User: I'm looking at a nanobody designed against the bacterial UPF0235 protein ENO24_05250.

Target: MESHDEESQPTSVVLSVRVVPGASKSEIVGTEGDALKVRVAAPPVKGKANRELTKTLARALGIASRDVEVVAGHTARLKKVRVHGADPAAVSRLLASTDRLG

Starting design: QVQLVESGGGLVQPGGSLRLSCAASGFLFGYSVMYWVRQAPGKGPEWLSHMNIADGTTKYTDSVKGRFTISRDNAKNTLYLQMNSLKPDDTAVYYCVAKTTSSPGIDYWGQGTQVTVSS

Predicted complex (target, then binder):
């Protein structure tokens, strides 16, 4: 059995995300600038908004919240978010939901 | 730095076939969404097809459905467009376009390859 898959695929990927806190519901709503735009149903308090962001992304990607980590921009609206163990197909479908064909 | 290089264009007679290639580098190809777009003289860009590279899921605009097939080779980071039953109306510059995880809001464009369908 070939071990090809583990060597040829990254175990994590980094997403650029722009967060809008204080929303009525948490949802991925498209792009703004060069980043995914994510509304979060949490106040603009660092720990709460980041926790809600990780839950929102984890749900969209079908993974546990502990596998989504804010790695830059903890206090900024523009964040870098590392995603561990996500199915690459789920990641690409997330990107496609913001595209022009559908 | 993201690079997309199209090739395989040329002159072909109506009813003919061409296979376009797009060599990609500088981003995680396997996590990307890739597109083929064409622009004919005097017209705006027409988005023809896309593929979610990870699972191979595709979508096509009606004008090319059944005639054009998008495909990829993940080992070569290369996207393809097989174009069959070509018509004069298919004459255009063809571009590959990438949407990446690191910059989801930016569409990265190649420089294009000319396809001319004429007797």
């Amino acid at each position: 059995m070939e071990s090809h898959d583990e060597e040829s695929q990254p175990t994590s990927v980094v997403l650029s995300v722009r967060v809008v806190p204080g929303a009525s519901k948490s949802e991925i709503v498209g792009t703004e600038g060069d980043a995914l735009k994510v509304r979060v149903a949490a106040p603009p308090v660092k720990g709460k908004a980041n926790r809600e962001l990780t839950k929102t992304l984890a749900r969209a990607l079908g993974i546990a919240s502990r596998d989504v980590e804010v790695v830059a921009g903890h206090t900024a609206r523009l964040k870098k978010v590392r995603v561990h163990g996500a199915d690459p197909a789920a990641v690409s479908r997330l990107l496609a939901s913001t595209d022009r064909l559908g | 730095q993201v690079q997309l290089v199209e090739s395989g264009g040329g002159l072909v007679q109506p009813g003919g076939s061409l296979r376009l290639s797009c060599a990609a580098s500088g981003f995680l190809f396997g996590y990307s969404v890739m597109y083929w777009v064409r622009q004919a003289p005097g017209k705006g860009p027409e988005w023809l097809s896309h593929m979610n590279i990870a699972d191979g899921t595709t979508k096509y605009t009606d004008s090319v459905k059944g005639r054009f097939t998008i495909s990829r080779d993940n080992a070569k980071n290369t996207l393809y467009l097989q174009m069959n039953s070509l018509k004069p109306d298919d004459t255009a510059v063809y571009y590959c376009v990438a949407k990446t995880t690191s910059s989801p809001g930016i569409d990265y464009w190649g420089q294009g390859t000319q396809v001319t369908v004429s007797s």

How does it sit on the target?

Model: All the structures and binding outcomes here are computed, and none is measured. Numbering runs sequentially along each chain, with no antibody scheme.

CDR1 and CDR2 lie along a target helix. Binder Tyr31 rests against target Val13, Pro88 and Val91, while binder Val33 covers target Ser92, Leu95 and Ala96. Binder Tyr35 hydrogen-bonds to target Asp99, and binder Asp55 forms a salt bridge with target Arg93. CDR3 reaches from the helix across neighbouring strands to the loop holding target Asp34.

User: What does A54G/T100I/I106L do?

Model: It is predicted to bind far more weakly, so the starting design remains the parent, the one that further mutations build on. There, Ala54 in CDR2 touches target Pro88 and Ala89, while in CDR3 Thr100 grazes target Leu95 and Ile106 meets target Asp34. The variant cannot be placed reliably, so contacts don't explain the loss.

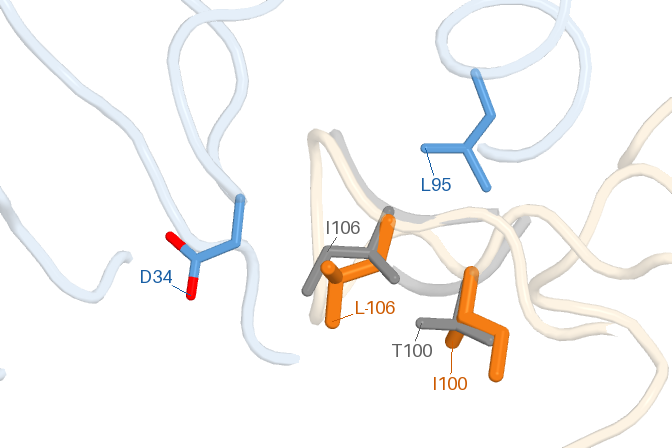
I106L and T100I overlaid on the parent's pose near target Asp34 and Leu95, with old side chains gray, new ones orange and target residues blue. Here and below, any dashes link polar atoms that lie close in one sampled model; the description keeps to bonds found in a majority of the models.

User: And N52L/T57S/I106L?

Model: This is predicted to bind more tightly and becomes the parent. In CDR2, Asn52 touches only target Ser92, whereas Leu52 also reaches Arg93 and Ala96 along that helix. Binder position 57 has no lasting contact either way, and Leu106 keeps the contact with target Asp34. Broader nonpolar packing at 52 is a plausible reason, though this round isolates none of the mutations.

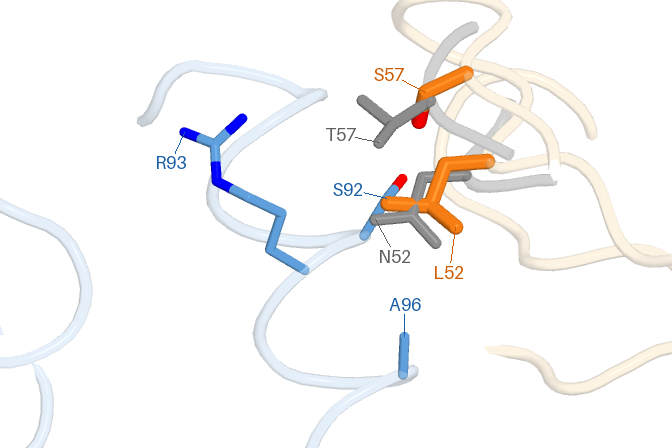
N52L and T57S, with target Ser92, Arg93 and Ala96.

User: What about L52Q?

Model: It is far inferior by the score. Glutamine reaches the same target residues as leucine, but a backbone hydrogen bond between binder Tyr31 and target Ser92 disappears. A polar amide probably pays for shedding water here without finding a partner in return. Leu52 stays.

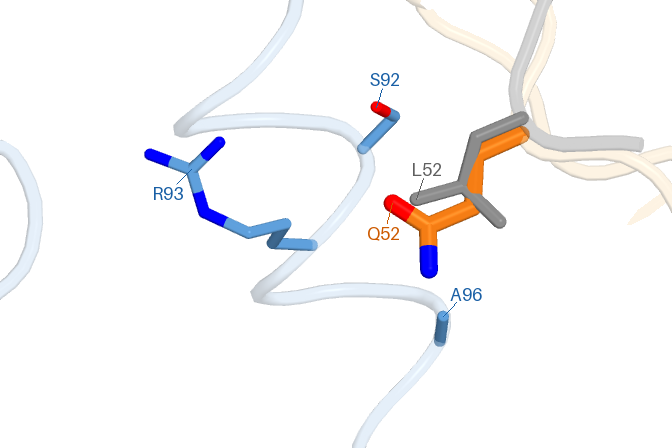
L52Q beside target Ser92, Arg93 and Ala96.

User: How does Y31F/K99G/S102T fare?

Model: Predicted binding is much weaker, and the parent is kept. Its Tyr31 nestles among target Val13, Pro88 and Val91, its Lys99 lies against target Leu95, and its Ser102 has a backbone hydrogen bond with target Ser16. The mutations remove a hydroxyl, delete a long side chain and add a branch, respectively. With no trustworthy pose, their effects can't be separated.

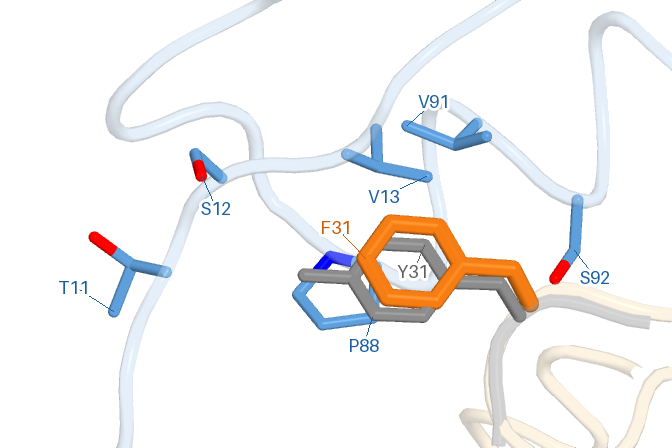
Y31F overlaid on the parent's pose, near target Val13, Pro88, Val91 and Ser92.

User: What happens with P104A?

Model: It is about level by the score, so proline stays. Pro104 in CDR3 contacts target Ala35, Leu36 and Leu95. Alanine keeps only Leu36 of these, but gains a backbone-to-backbone hydrogen bond with target Asp34; unlike proline, it has an NH to offer. Binder Lys99 also gains hydrogen bonding to target Thr98, while binder Thr101 leaves target Val13. The new bonds may offset the lost packing.

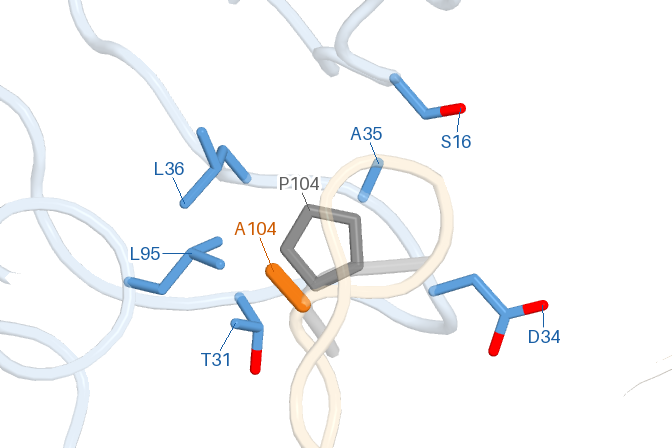
P104A among target Asp34, Ala35, Leu36 and Leu95.

User: And P104V?

Model: Valine is predicted to bind more weakly and is not kept. It makes the same backbone bond to target Asp34 and touches target Leu36 and Leu95, but loses proline's contact with target Ala35. Binder Ser102 also loses its bond to target Ser16. Since alanine is tolerated, branching close to the backbone may be what disturbs the loop.

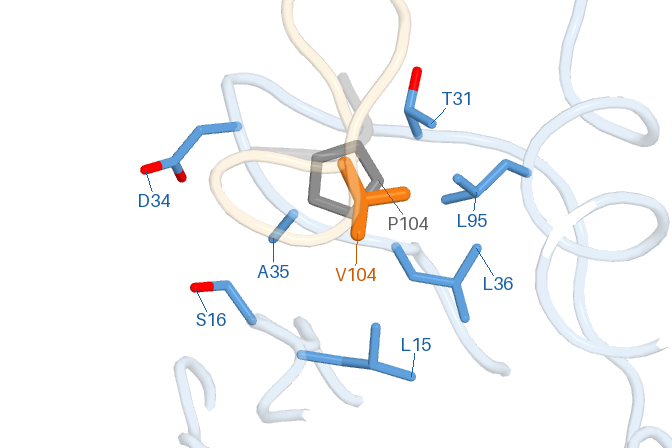
P104V with target Ser16, Asp34, Leu36 and Leu95.

User: What does D55W do?

Model: By the score it is far inferior, so Asp55 remains. Tryptophan at this CDR2 position lies against target Ala89 and Arg93, but cannot replace aspartate's salt bridge to the arginine. The backbone bond between binder Tyr31 and target Ser92 goes too. Charge pairing seems to be worth more here than a large ring.

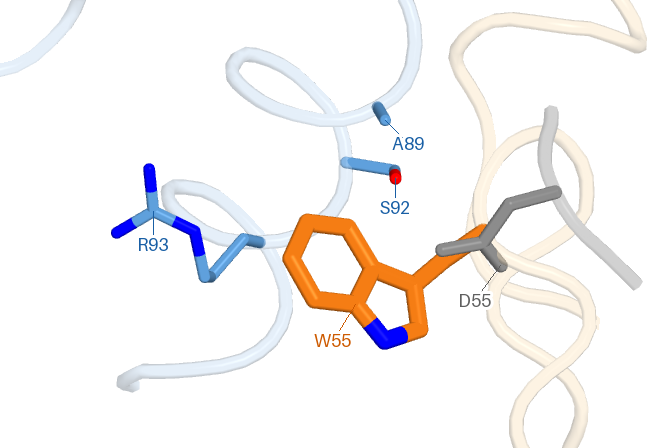
D55W beside target Ala89, Ser92 and Arg93.

User: How about G30R/Y31N/S102A?

Model: It is predicted to bind far more weakly and is dropped. In the parent, Gly30 only brushes target Pro88 and Ser92, Tyr31 covers the nonpolar patch around target Val13, and Ser102 bonds to target Ser16. Losing the aromatic ring could be costly, but the variant's placement is too uncertain to tell.

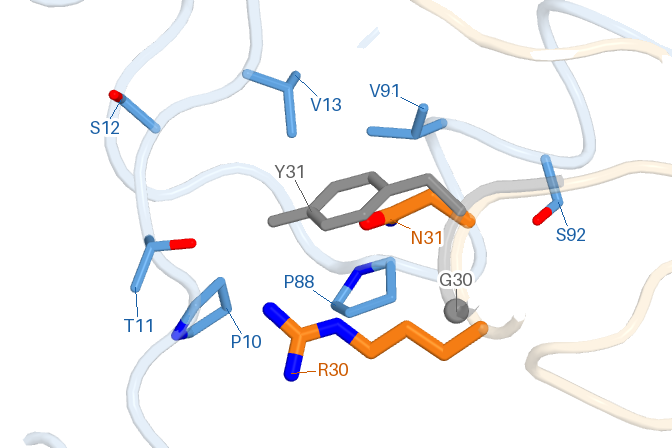
Y31N and G30R near target Val13, Pro88, Val91 and Ser92.

User: And L52I?

Model: Predicted binding is essentially unchanged, and Leu52 is retained. Isoleucine holds on to target Arg93 and Ala96 but not Ser92, and binder Lys99 slips off target Leu95. Taken with the glutamine result, this suggests that nonpolar character matters more at 52 than exact shape.

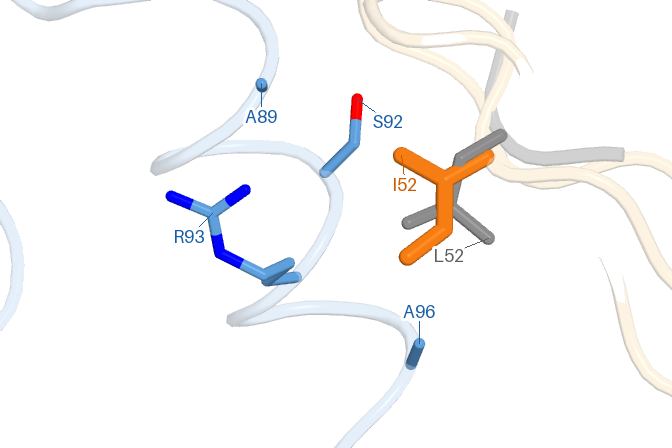
L52I against target Ser92, Arg93 and Ala96.

User: What comes of P104W?

Model: The variant is far inferior by the score and is set aside. Tryptophan keeps proline's partners, adds target Leu15 and Leu94, and makes the backbone bond to target Asp34. Binder Tyr31 and His50 gain contacts too. However, binder Thr101 loses target Val13 and Leu15, and binder Lys99 loses target Leu95. The bulky ring probably makes room by displacing its CDR3 neighbours, so more contacts need not mean a better fit.

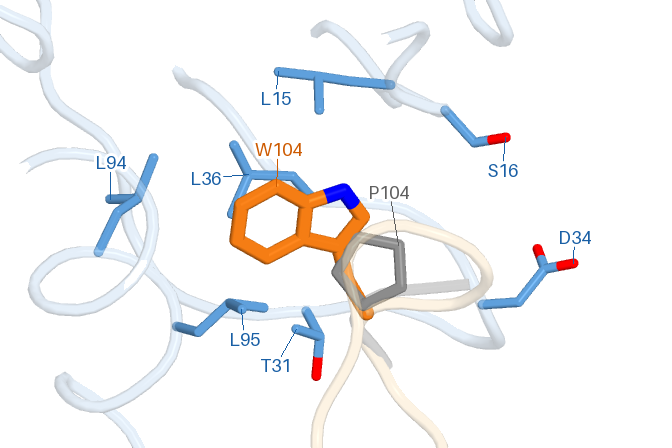
P104W among target Leu15, Asp34, Leu36, Leu94 and Leu95.

User: What about S32P/K99E?

Model: Much weaker binding is predicted, leaving the parent in place. Its Ser32 in CDR1 skims target Ser92 and Leu95, and its Lys99 leans on that leucine. Proline could distort CDR1, and glutamate could be repelled by nearby target Asp99. Both are conjectures, because no dependable pose emerges.

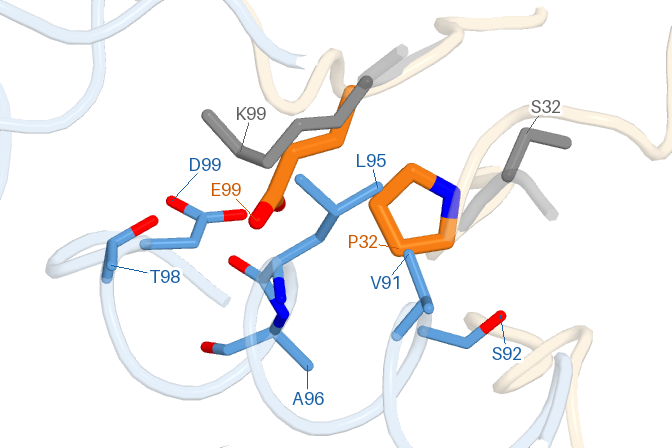
K99E and S32P overlaid on the parent's pose, with target Ser92, Leu95 and Asp99.

User: How does T100I/S103F do?

Model: It is superior by the score and becomes the parent. In CDR3, Ile100 only grazes target Leu95, as threonine does, while Phe103 lies against target Asp34, which serine hardly reaches. Binder Ser102 gains a backbone-to-backbone bond with target Ser16 and binder His50 meets target Asp99, although binder Pro104 loses target Ala35. The ring's added surface may help, but either mutation could be reshaping the loop.

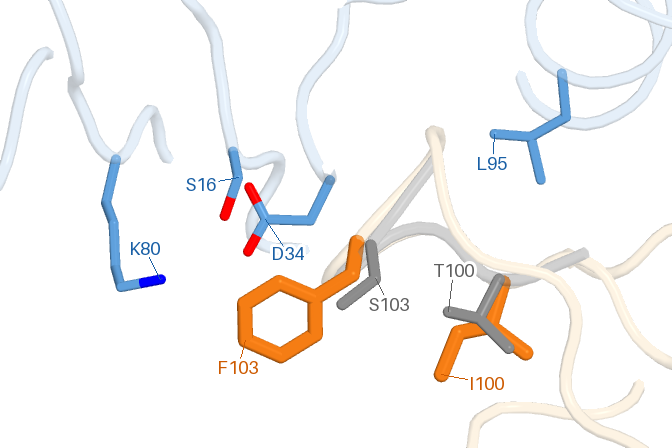
S103F and T100I with target Ser16, Asp34, Lys80 and Leu95.

User: And Y35R/F103L/G105N?

Model: That combination is predicted to bind far more weakly and is not carried forward. Binder Arg35 swaps tyrosine's hydrogen bond and packing with target Asp99 for a salt bridge, and binder Leu103 still touches target Asp34. Binder Asn105 bonds to target Thr31 and Gly33, but gives up glycine's backbone pairing with target Asp34. Binder Trp47 and His50 also lose contacts along target Asp99 to Leu101. The new polar bonds apparently fail to repay these losses, though no single mutation can be blamed.

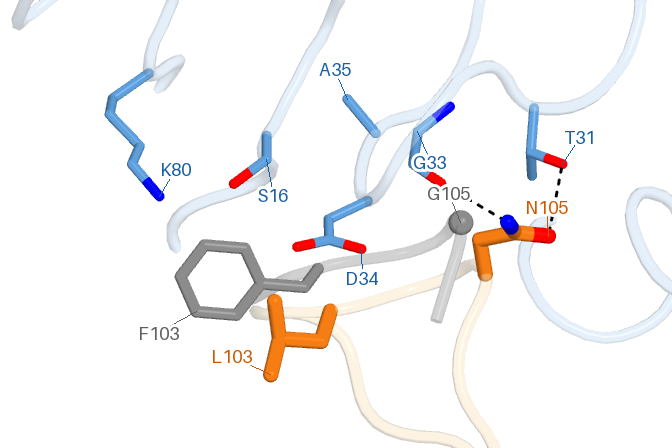
G105N and F103L near target Thr31, Gly33 and Asp34.

User: What does A54G do alone?

Model: It is predicted to bind more tightly, making it the new parent. Alanine's packing against target Pro88 and Ala89 gives way to a backbone hydrogen bond with target Ser92. Binder Ser32 also bonds to that serine, and binder Thr101 gains a bond to the backbone of target Val14 and contact with target Leu95. Binder Ser102 loses its backbone-to-backbone bond with target Ser16. Removing the methyl may let CDR2 settle closer to the helix.

All the mutations from the first round are now in the parent, which shows how much their effect depends on the surrounding sequence.

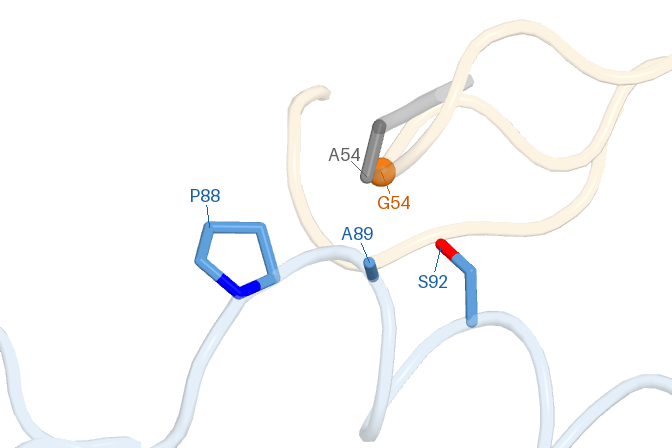
A54G beside target Pro88, Ala89 and Ser92.

User: What about Y31R/I53G?

Model: It comes out far inferior by the score and is discarded. The parent's Tyr31 contacts target Thr11, Val13, Pro88 and Val91, while its Ile53 hardly meets target Ser92. Arginine would bring charge to a largely nonpolar patch, and glycine might loosen CDR2, but there is no reliable pose to confirm either idea.

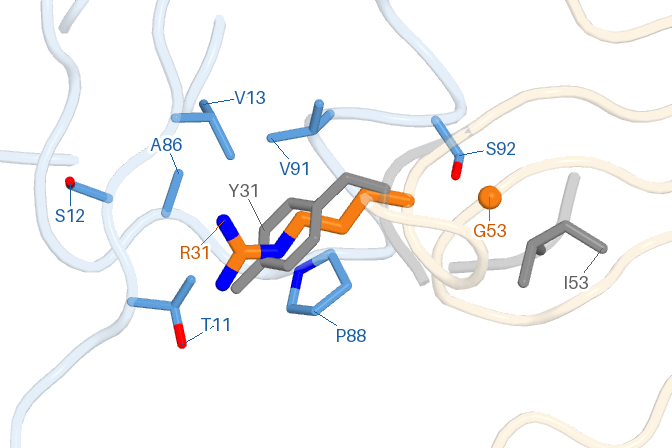
Y31R and I53G overlaid on the parent's pose, near target Val13, Pro88, Val91 and Ser92.

User: And S32T?

Model: It is predicted to bind much more weakly, so serine stays. Binder Ser32 has a backbone hydrogen bond with target Ser92, and the threonine variant cannot be positioned with confidence. The extra methyl may crowd CDR1 or alter its shape, though the contacts leave the cause open.

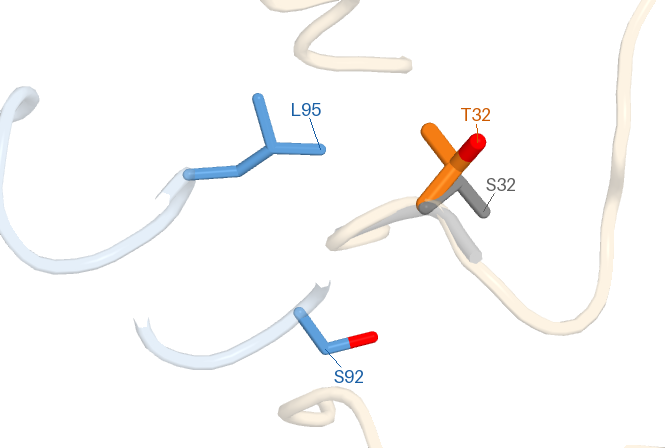
S32T overlaid on the parent's pose, beside target Ser92 and Leu95.

User: How does F103Y/P104Y fare?

Model: By the score it is far inferior, and the parent stands. Binder residue 103 moves from target Asp34 to target Val14 and Lys80. Binder Tyr104 finds no stable contact, whereas this parent's proline touches target Ala35, Leu36 and Leu95. Binder Leu106 gains some packing, but binder Thr101 and Gly105 lose their hydrogen bonds. CDR3 appears to shift, consistent with the earlier trouble fitting a large ring at 104, although either mutation may contribute.

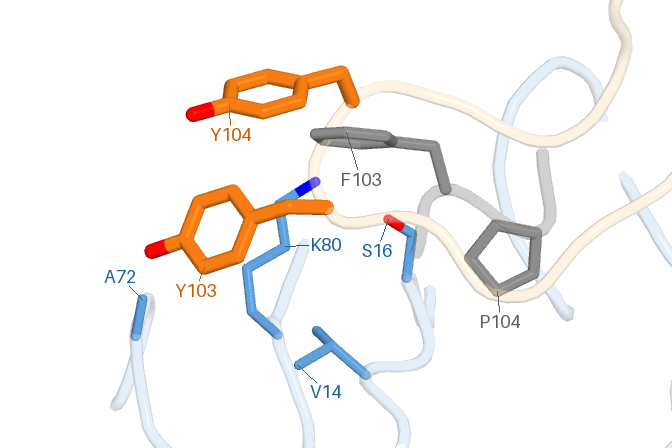
F103Y and P104Y with the parent overlaid on the variant's pose, near target Val14, Ser16, Ala72 and Lys80.

User: What does G54S/K59V do?

Model: It is predicted to bind far more weakly and is not adopted. Binder Ser54 touches target Pro88 and Ala89 and hydrogen-bonds to target Ala89 and Ser92. Val59 in CDR2 reaches target Leu101, where this parent's lysine has no steady contact. Yet the binder loses the Ser32 bond to target Ser92, the Tyr35 bond to target Asp99 and the Leu52 contact with target Ala96. A side chain at 54 may prop the binder off the helix, though Val59 could share the blame.

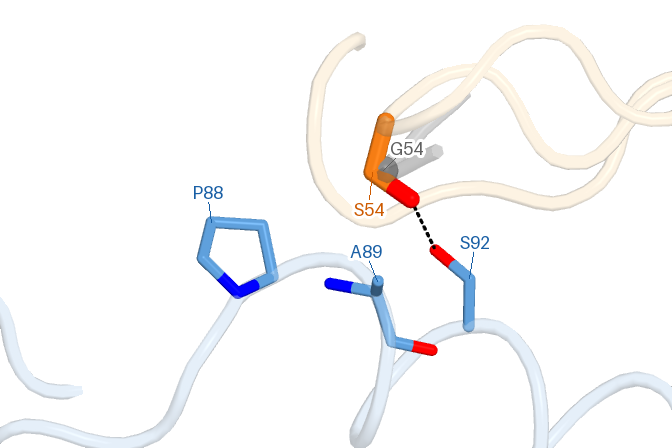
G54S beside target Pro88, Ala89 and Ser92.

User: Which design is best overall?

Model: The one carrying N52L/A54G/T57S/T100I/S103F/I106L. It is predicted to bind far more tightly than the starting design, and its interface is modelled with confidence.

Final design: QVQLVESGGGLVQPGGSLRLSCAASGFLFGYSVMYWVRQAPGKGPEWLSHMLIGDGSTKYTDSVKGRFTISRDNAKNTLYLQMNSLKPDDTAVYYCVAKITSFPGLDYWGQGTQVTVSS

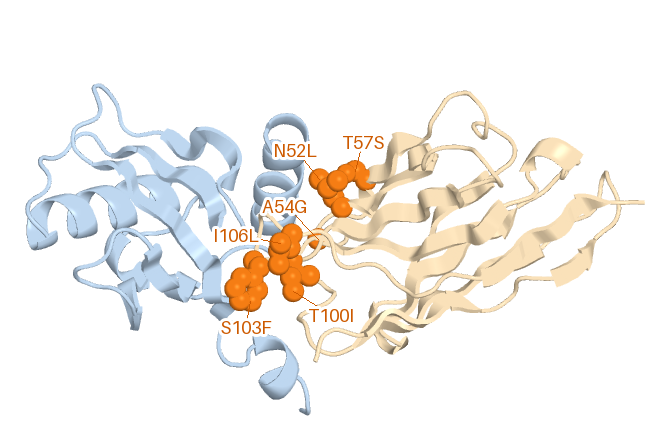
The final complex, with the target pale blue, the binder pale orange and side chains that differ from the start as orange spheres.

User: So what does this target want from a binder?

Model: Along the target helix, the predictions favor a close fit, with binder Tyr31 on the nonpolar patch around target Val13 and Pro88, Val33 against the helix, and leucine or isoleucine at binder position 52. Small binder residues Gly54 and Ser32 allow backbone hydrogen bonds with target Ser92. Binder Asp55 supplies a negative charge for target Arg93, and binder Tyr35 a hydrogen bond for target Asp99.

In CDR3, they favor Thr101 against the target strand, compact proline or alanine at 104, and Phe103, Gly105 and Leu106 around target Asp34. Support for those last three, and for Tyr31 and Tyr35, comes from contacts and combined mutations only, while Val33 and Thr101 are never varied.

They disfavor glutamine at binder position 52, tryptophan in place of the acid at 55, threonine at 32, and valine or a large ring at 104. A new contact tends not to pay when it costs the neighbouring residues theirs.